# Editing a nanobody against an HdeA/HdeB family protein

The target is an HdeA/HdeB family protein from an unclassified Bosea.

Target sequence: MPSSADRRSLPLAFAFLAALSASDLSPVAAQPAPSKRNWADEKCVRYGRGWSEALKRFGQAGLGPQFLARHDAFLASGCSGAHDVCARSAEELKMANIMVIVAMNAGMASTFPPFACPK

Starting nanobody, numbered sequentially like the target: QVQLQESGGGLVQAGGSLRLSCAASGRTSSIGIMGWFRQAPGKEREFVATVLWKDGIIVYADFVKGRFTLSRDNAKNMVYLQMNSLKPEDTAVYYCGAIVWDSERGGTKLYDYWGQGTQVTVSS

In silico complex, binder last:
């Protein structure tokens, strides 16, 4: 900042060690690369991506609000929440089957998706 | 209680073809998904191709990329996998699998059923 403005700030030891340095960012400690996710977290990421793509491809027609809300809750729990997403309608059963395939294609067990109907 | 029987595996040279067959018997009315999975030594079982039984929709794993074709015969409860342009990395035990949604004490629960597998070996 080699301008007249230097004269207005004050002073101190900072004052004027001028010079410096090439970048006005501190030498950014390189932001550490994100750690690799553990496999449990990675499964949930892949599953959730598959869910979003399945909704986009097949639409939400025939999927009841509780079916959708419970599946959203499962995803929000990091895929460790309750298995209580009850598929009752034909479209809900179709989506459940799709998501079992998506899960298995992404390296998960057939029981990873949260589909079950309580009594 | 679904029983699955595979056939059609064998040894084939790279670039060759095989056709796998799977017959389902037992309580087949509740099948939601039926199709093919594979497992190479030291690896987990992976999805290859399935059909959503009621809908007729066929889904393939990304690695298939048109090399394999799944077909079915509803009257015989059969699925087939035509495997073309085989590569050494396709070497695995191929399993027929079925996913069944069945009631248990008034709830609905998923069950999966598997055949004994058929070996496919692709030599270079």
């Amino acid at each position: 900042m080699p301008s007249s403005a230097d004269r207005r700030s004050l002073p101190l030891a900072f004052a004027f060690l001028a010079a410096l340095s090439a970048s006005d960012l501190s030498p950014v400690a390189a932001q550490p690369a994100p750690s690799k996710r553990n496999w449990a977290d990675e499964k949930c990421v892949r599953y959730g991506r598959g869910w979003s793509e399945a909704l986009k491809r097949f639409g939400q027609a025939g999927l009841g609000p509780q079916f959708l809300a419970r599946h959203d809750a499962f995803l929000a729990s990091g895929c460790s929440g309750a298995h209580d997403v009850c598929a009752r309608s034909a479209e809900e059963l179709k989506m459940a089957n799709i998501m079992v395939i998506v899960a298995m294609n992404a390296g998960m067990a057939s029981t990873f998706p949260p589909f079950a109907c309580p009594k | 209680q679904v029983q699955l029987q595979e056939s059609g595996g064998g040894l084939v040279q790279a670039g060759g073809s095989l056709r796998l067959s799977c017959a389902a018997s037992g309580r087949t009315s509740s099948i939601g998904i039926m199709g093919w999975f594979r497992q190479a030594p030291g690896k987990e079982r992976e999805f290859v191709a399935t059909v959503l039984w009621k809908d007729g929709i066929i889904v393939y794993a990304d690695f298939v990329k048109g090399r394999f074709t799944l077909s079915r015969d509803n009257a015989k409860n059969m699925v087939y996998l035509q495997m073309n342009s085989l590569k050494p990395e396709d070497t695995a035990v191929y399993y027929c699998g079925a996913i069944v949604w069945d009631s248990e004490r008034g709830g609905t629960k998923l069950y999966d059923y598997w055949g004994q597998g058929t070996q496919v070996t692709v030599s270079s």

All structures and binding effects here are predictions from modelled interfaces, not measurements.

## Asp102→Ile

Is the binder's Asp102→Ile mutant likely to gain or lose affinity against the starting design, our first reference?

Prediction: Likely to gain. This CDR3 position makes no steady target contact with either side chain. Elsewhere, binder Asp55 gains a salt bridge to target Lys94, while binder Trp101 leaves target Val100, so the benefit seems indirect. The mutant becomes the reference.

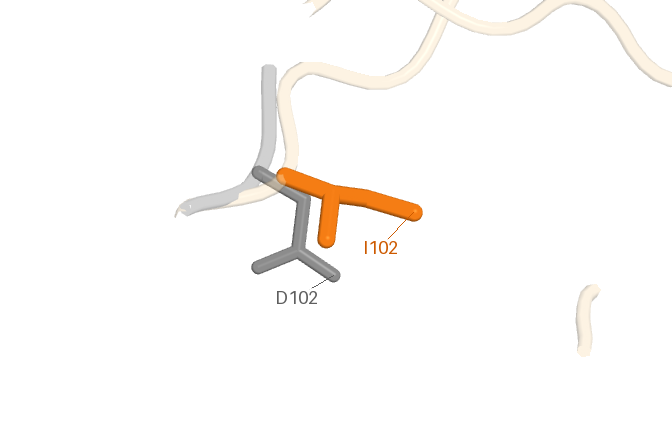
Asp102→Ile, with the old side chain gray and the new orange; target residues, blue in close-ups, are too distant to appear here. Dashes in these pictures mark polar contacts in a single prediction; some don't hold up in repeat predictions, and the text doesn't count them.

## Thr50→Tyr + Leu52→Ile + Asp112→Ser

Do these edits strengthen or weaken the complex?

Prediction: They weaken it greatly. In the reference, binder Leu52 rests against target Asn97, Ile98 and Ile101, binder Thr50 grazes that isoleucine, and binder Asp112 hydrogen-bonds to target Ser110. The mutant cannot be placed reliably, so no single edit can be blamed.

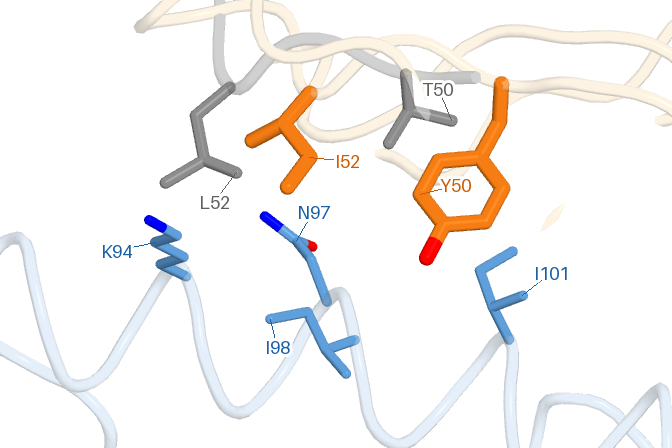
Leu52→Ile + Thr50→Tyr, with target Lys94, Asn97, Ile98 and Ile101.

## Trp101→Leu + Asp112→Lys

Is this mutant predicted to bind more strongly?

Prediction: No, it appears to bind far more weakly, and its pose is uncertain. Binder Trp101 normally lies against target Leu93, Ala96 and Phe115 and hydrogen-bonds to Asn97. Leucine lacks its broad ring and hydrogen-bond donor, while lysine cannot accept a hydrogen bond from target Ser110 as aspartate can. Either loss could matter.

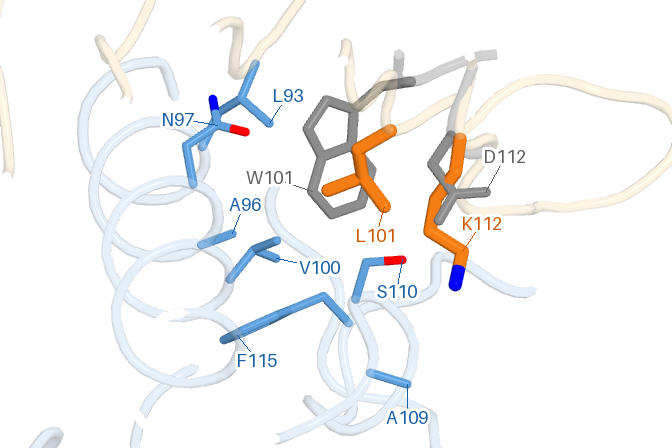
Trp101→Leu + Asp112→Lys laid onto the reference pose, with target Leu93, Asn97, Ser110 and Phe115.

## Ile99→Val + Tyr111→Lys

Is this pair likely to raise or lower affinity?

Prediction: Likely to raise it. Binder Val99 keeps isoleucine's contacts with target Val100 and Met104 and adds Ser110, suggesting that the smaller side chain fits more snugly. Binder position 111 has no steady contact before or after, but may contribute. The gain comes although binder Asp55 loses its salt bridge and binder Leu110 leaves target Val100 and Ser110. Both edits enter the reference.

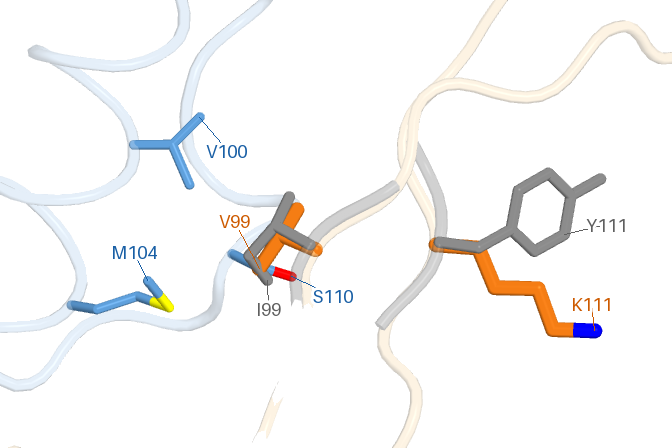
Ile99→Val + Tyr111→Lys, with target Val100, Met104 and Ser110.

## Val100→Gly + Ile102→Asp

Do these CDR3 edits strengthen or weaken the complex?

Prediction: They do neither. Both positions lack steady target contacts throughout. The pose shifts, restoring the salt bridge to target Lys94 but separating binder Val99 from target Ser110, among other exchanges that may cancel out. Binder Ile102 thus seems dispensable in this combination, though the reference stays unchanged.

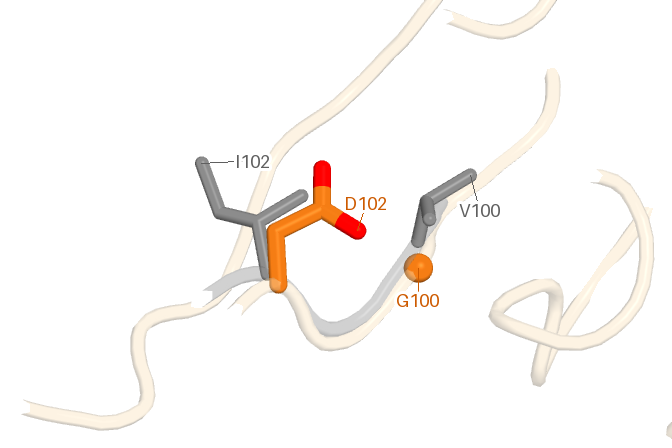
Val100→Gly + Ile102→Asp, with no target residue near enough to draw.

## Asp112→Val

Is the Asp112→Val mutant predicted to bind more strongly?

Prediction: No, it appears much weaker. Valine touches target Ser110 but cannot replace aspartate's hydrogen bond. The pose shifts, and binder Phe47 and Val99 both lose target Met104. This lone edit suggests that the serine's hydroxyl needs a polar partner.

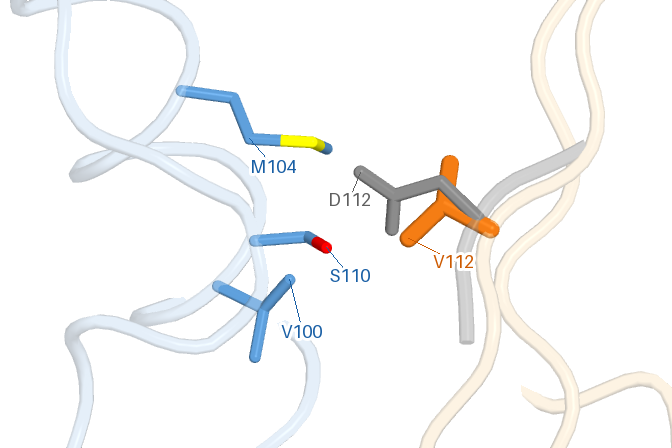
Asp112→Val, with the old binder laid onto the new pose beside target Val100, Met104 and Ser110.

## Asp55→Ser

Is the Asp55→Ser mutant likely to gain or lose affinity?

Prediction: Likely to lose a great deal. Binder Asp55, in CDR2, lies against target Lys94, which the shorter, neutral serine scarcely reaches. The pose moves, and binder Trp101 loses target Leu93. A negative charge beside the lysine probably helps even without a steady salt bridge.

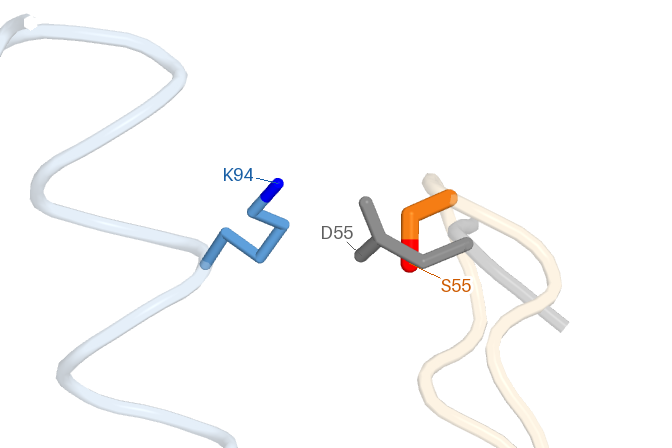
Asp55→Ser, with target Lys94.

## Val99→Leu

Does Val99→Leu strengthen or weaken the complex?

Prediction: It weakens it sharply. Leucine keeps target Met104 but loses target Val100 and Ser110 as the pose shifts. Both side chains are hydrophobic, so shape is the likely cause: leucine is longer and branches farther from the backbone.

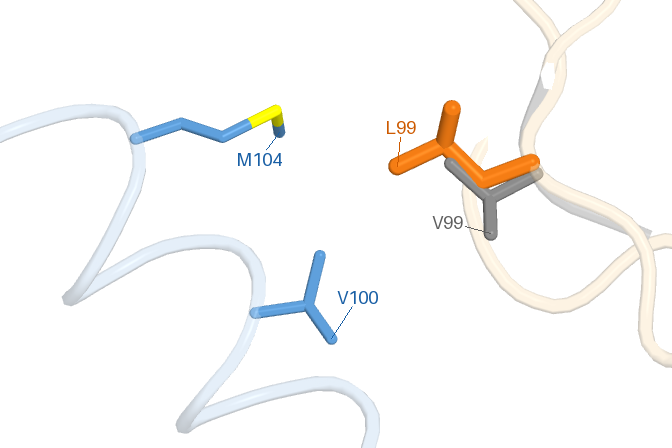
Val99→Leu, with the old binder laid onto the new pose beside target Val100 and Met104.

## Thr50→Ile + Val99→Phe

Is this mutant expected to bind more tightly?

Prediction: No, it appears to bind far more weakly. Binder Ile50 meets target Ile101 more fully than threonine does, but binder Phe99 loses target Val100, and binder Asp112 loses its hydrogen bond to target Ser110. The bulky ring may crowd this patch, although neither edit is tested alone.

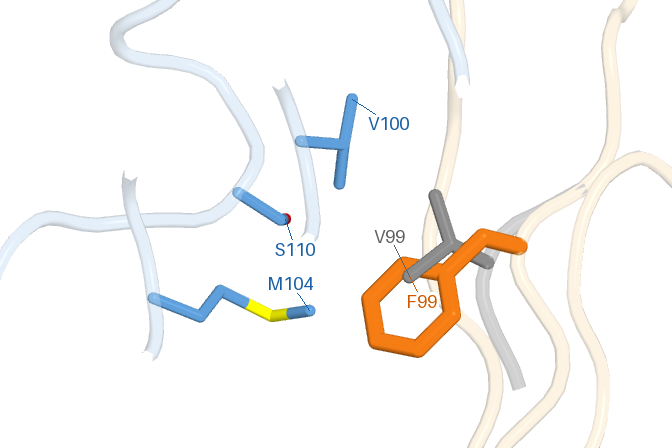
Val99→Phe, with target Val100, Met104 and Ser110.

## Gly32→Glu + Ile33→Met + Gly106→Arg

Is affinity likely to rise or fall with these edits?

Prediction: Likely to fall steeply. In CDR1, Glu32 only brushes target Leu93 and Asn97, and Met33 keeps isoleucine's contacts with target Asn97, Val100 and Ile101. Binder Arg106 gains a backbone hydrogen bond to target Lys119. However, binder Phe47 and Val99 lose target Met104, and Val99 also loses target Ser110, which may outweigh the new bond.

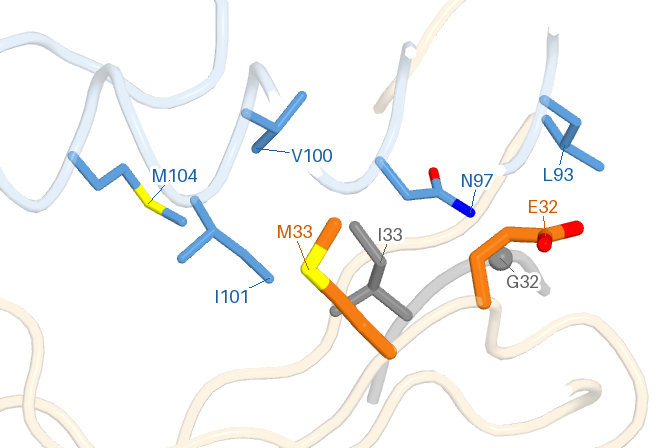
Ile33→Met + Gly32→Glu, with target Leu93, Asn97, Val100, Ile101 and Met104.

## Val99→Ile + Ile102→Tyr + Ser103→Ala

Do these edits tighten or loosen the complex?

Prediction: They loosen it greatly. Binder Ile99 holds only target Val100, giving up Met104 and Ser110, while binder positions 102 and 103 still make no steady contact. This fits a preference for valine at 99, though the other edits may share the blame.

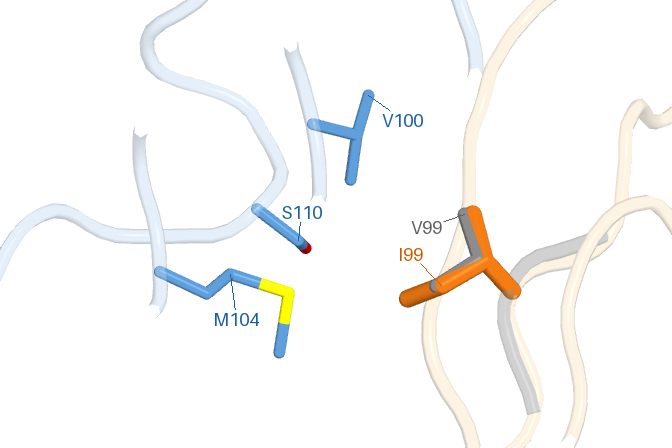
Val99→Ile, with the old binder laid onto the new pose beside target Val100, Met104 and Ser110.

## Val59→Ile

Is the Val59→Ile mutant predicted to bind more strongly?

Prediction: No, it appears to bind more weakly. Either side chain at this CDR2 position meets target Ile101. Yet binder Ile33 loses target Val100, and binder Phe47 and Val99 lose target Met104, so the added bulk may disturb neighbouring packing.

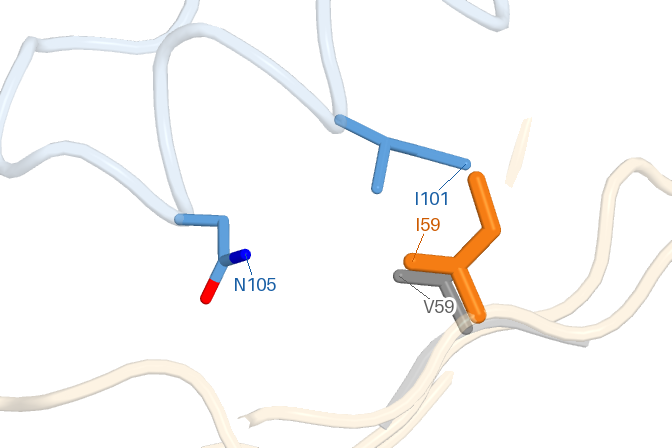
Val59→Ile, with target Ile101 and Asn105.

## Asp55→Pro + Gly107→Thr + Thr108→Leu

Is this mutant likely to gain or lose affinity?

Prediction: Likely to lose. Binder Pro55 gives up target Lys94, and binder Leu52 parts from target Ile101. Binder position 107 stays peripheral, while Leu108 preserves the packing and backbone hydrogen bond with target Cys117. The lost contacts point toward the proline without proving it responsible.

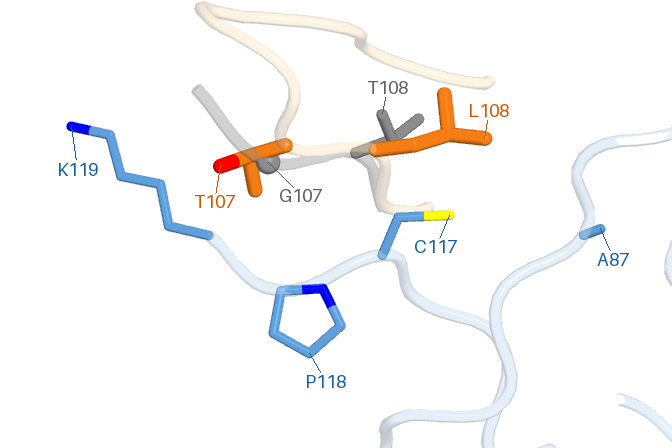
Thr108→Leu + Gly107→Thr, with target Ala87, Cys117, Pro118 and Lys119.

## Ile58→Thr + Arg105→Gly + Lys109→Arg

Do these edits strengthen or weaken the complex?

Prediction: They strengthen it. Before and after, binder position 58 has no steady contact, 105 grazes target Lys119, and 109 skims target Phe115. Binder Trp114 gains target Met104, while binder Ile33 loses target Val100. Removing a positive charge near target Lys119 might help, but the contacts do not clearly explain the gain. These edits all enter the reference.

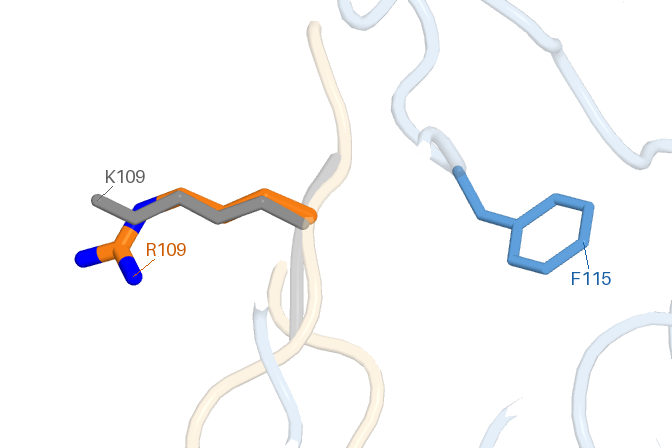
Lys109→Arg, with target Phe115.

## Gly32→Leu + Ile57→Leu

Is this mutant predicted to bind more strongly?

Prediction: No, it appears far weaker. In the reference, binder Gly32 lightly touches target Asn97, and binder Ile57 brushes target Phe58 and Lys94. CDR1 may need glycine's small size or flexibility, but the mutant has no dependable pose to reveal the cause.

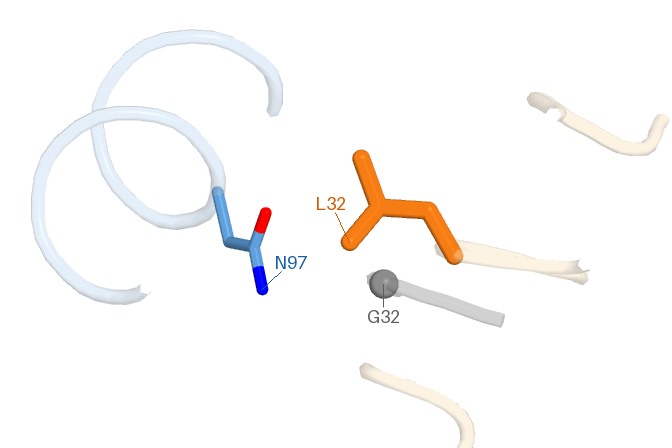
Gly32→Leu, with target Asn97.

## What this target wants from a binder

The best design carries Ile58→Thr + Ile99→Val + Asp102→Ile + Arg105→Gly + Lys109→Arg + Tyr111→Lys. Its interface is modelled with confidence, and it is predicted to bind far better than the start.

Final sequence: QVQLQESGGGLVQAGGSLRLSCAASGRTSSIGIMGWFRQAPGKEREFVATVLWKDGITVYADFVKGRFTLSRDNAKNMVYLQMNSLKPEDTAVYYCGAVVWISEGGGTRLKDYWGQGTQVTVSS

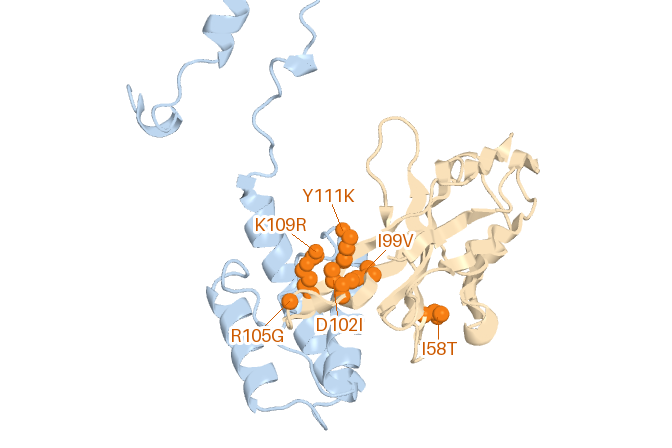
The final complex, with the target pale blue, the binder pale orange and side chains that differ from the start as orange spheres.

The predictions favor hydrophobic cover for the target's helical face. Binder Ile33, Phe47, Leu52 and Val59 surround target Ile101, while binder Phe37, Phe47, Val99 and Trp114 meet target Met104. Binder Trp101 spans target Leu93, Ala96 and Phe115 and hydrogen-bonds to Asn97.

Around this core, they favor aspartate at binder 112 for target Ser110 and at binder 55 for target Lys94. Binder position 108 bonds to target Cys117 through its backbone, with either threonine or leucine.

They argue against replacing either aspartate or enlarging the valines at binder 59 and 99. Less certainly, because those edits come in combinations, they also disfavor replacing binder Trp101 or Gly32.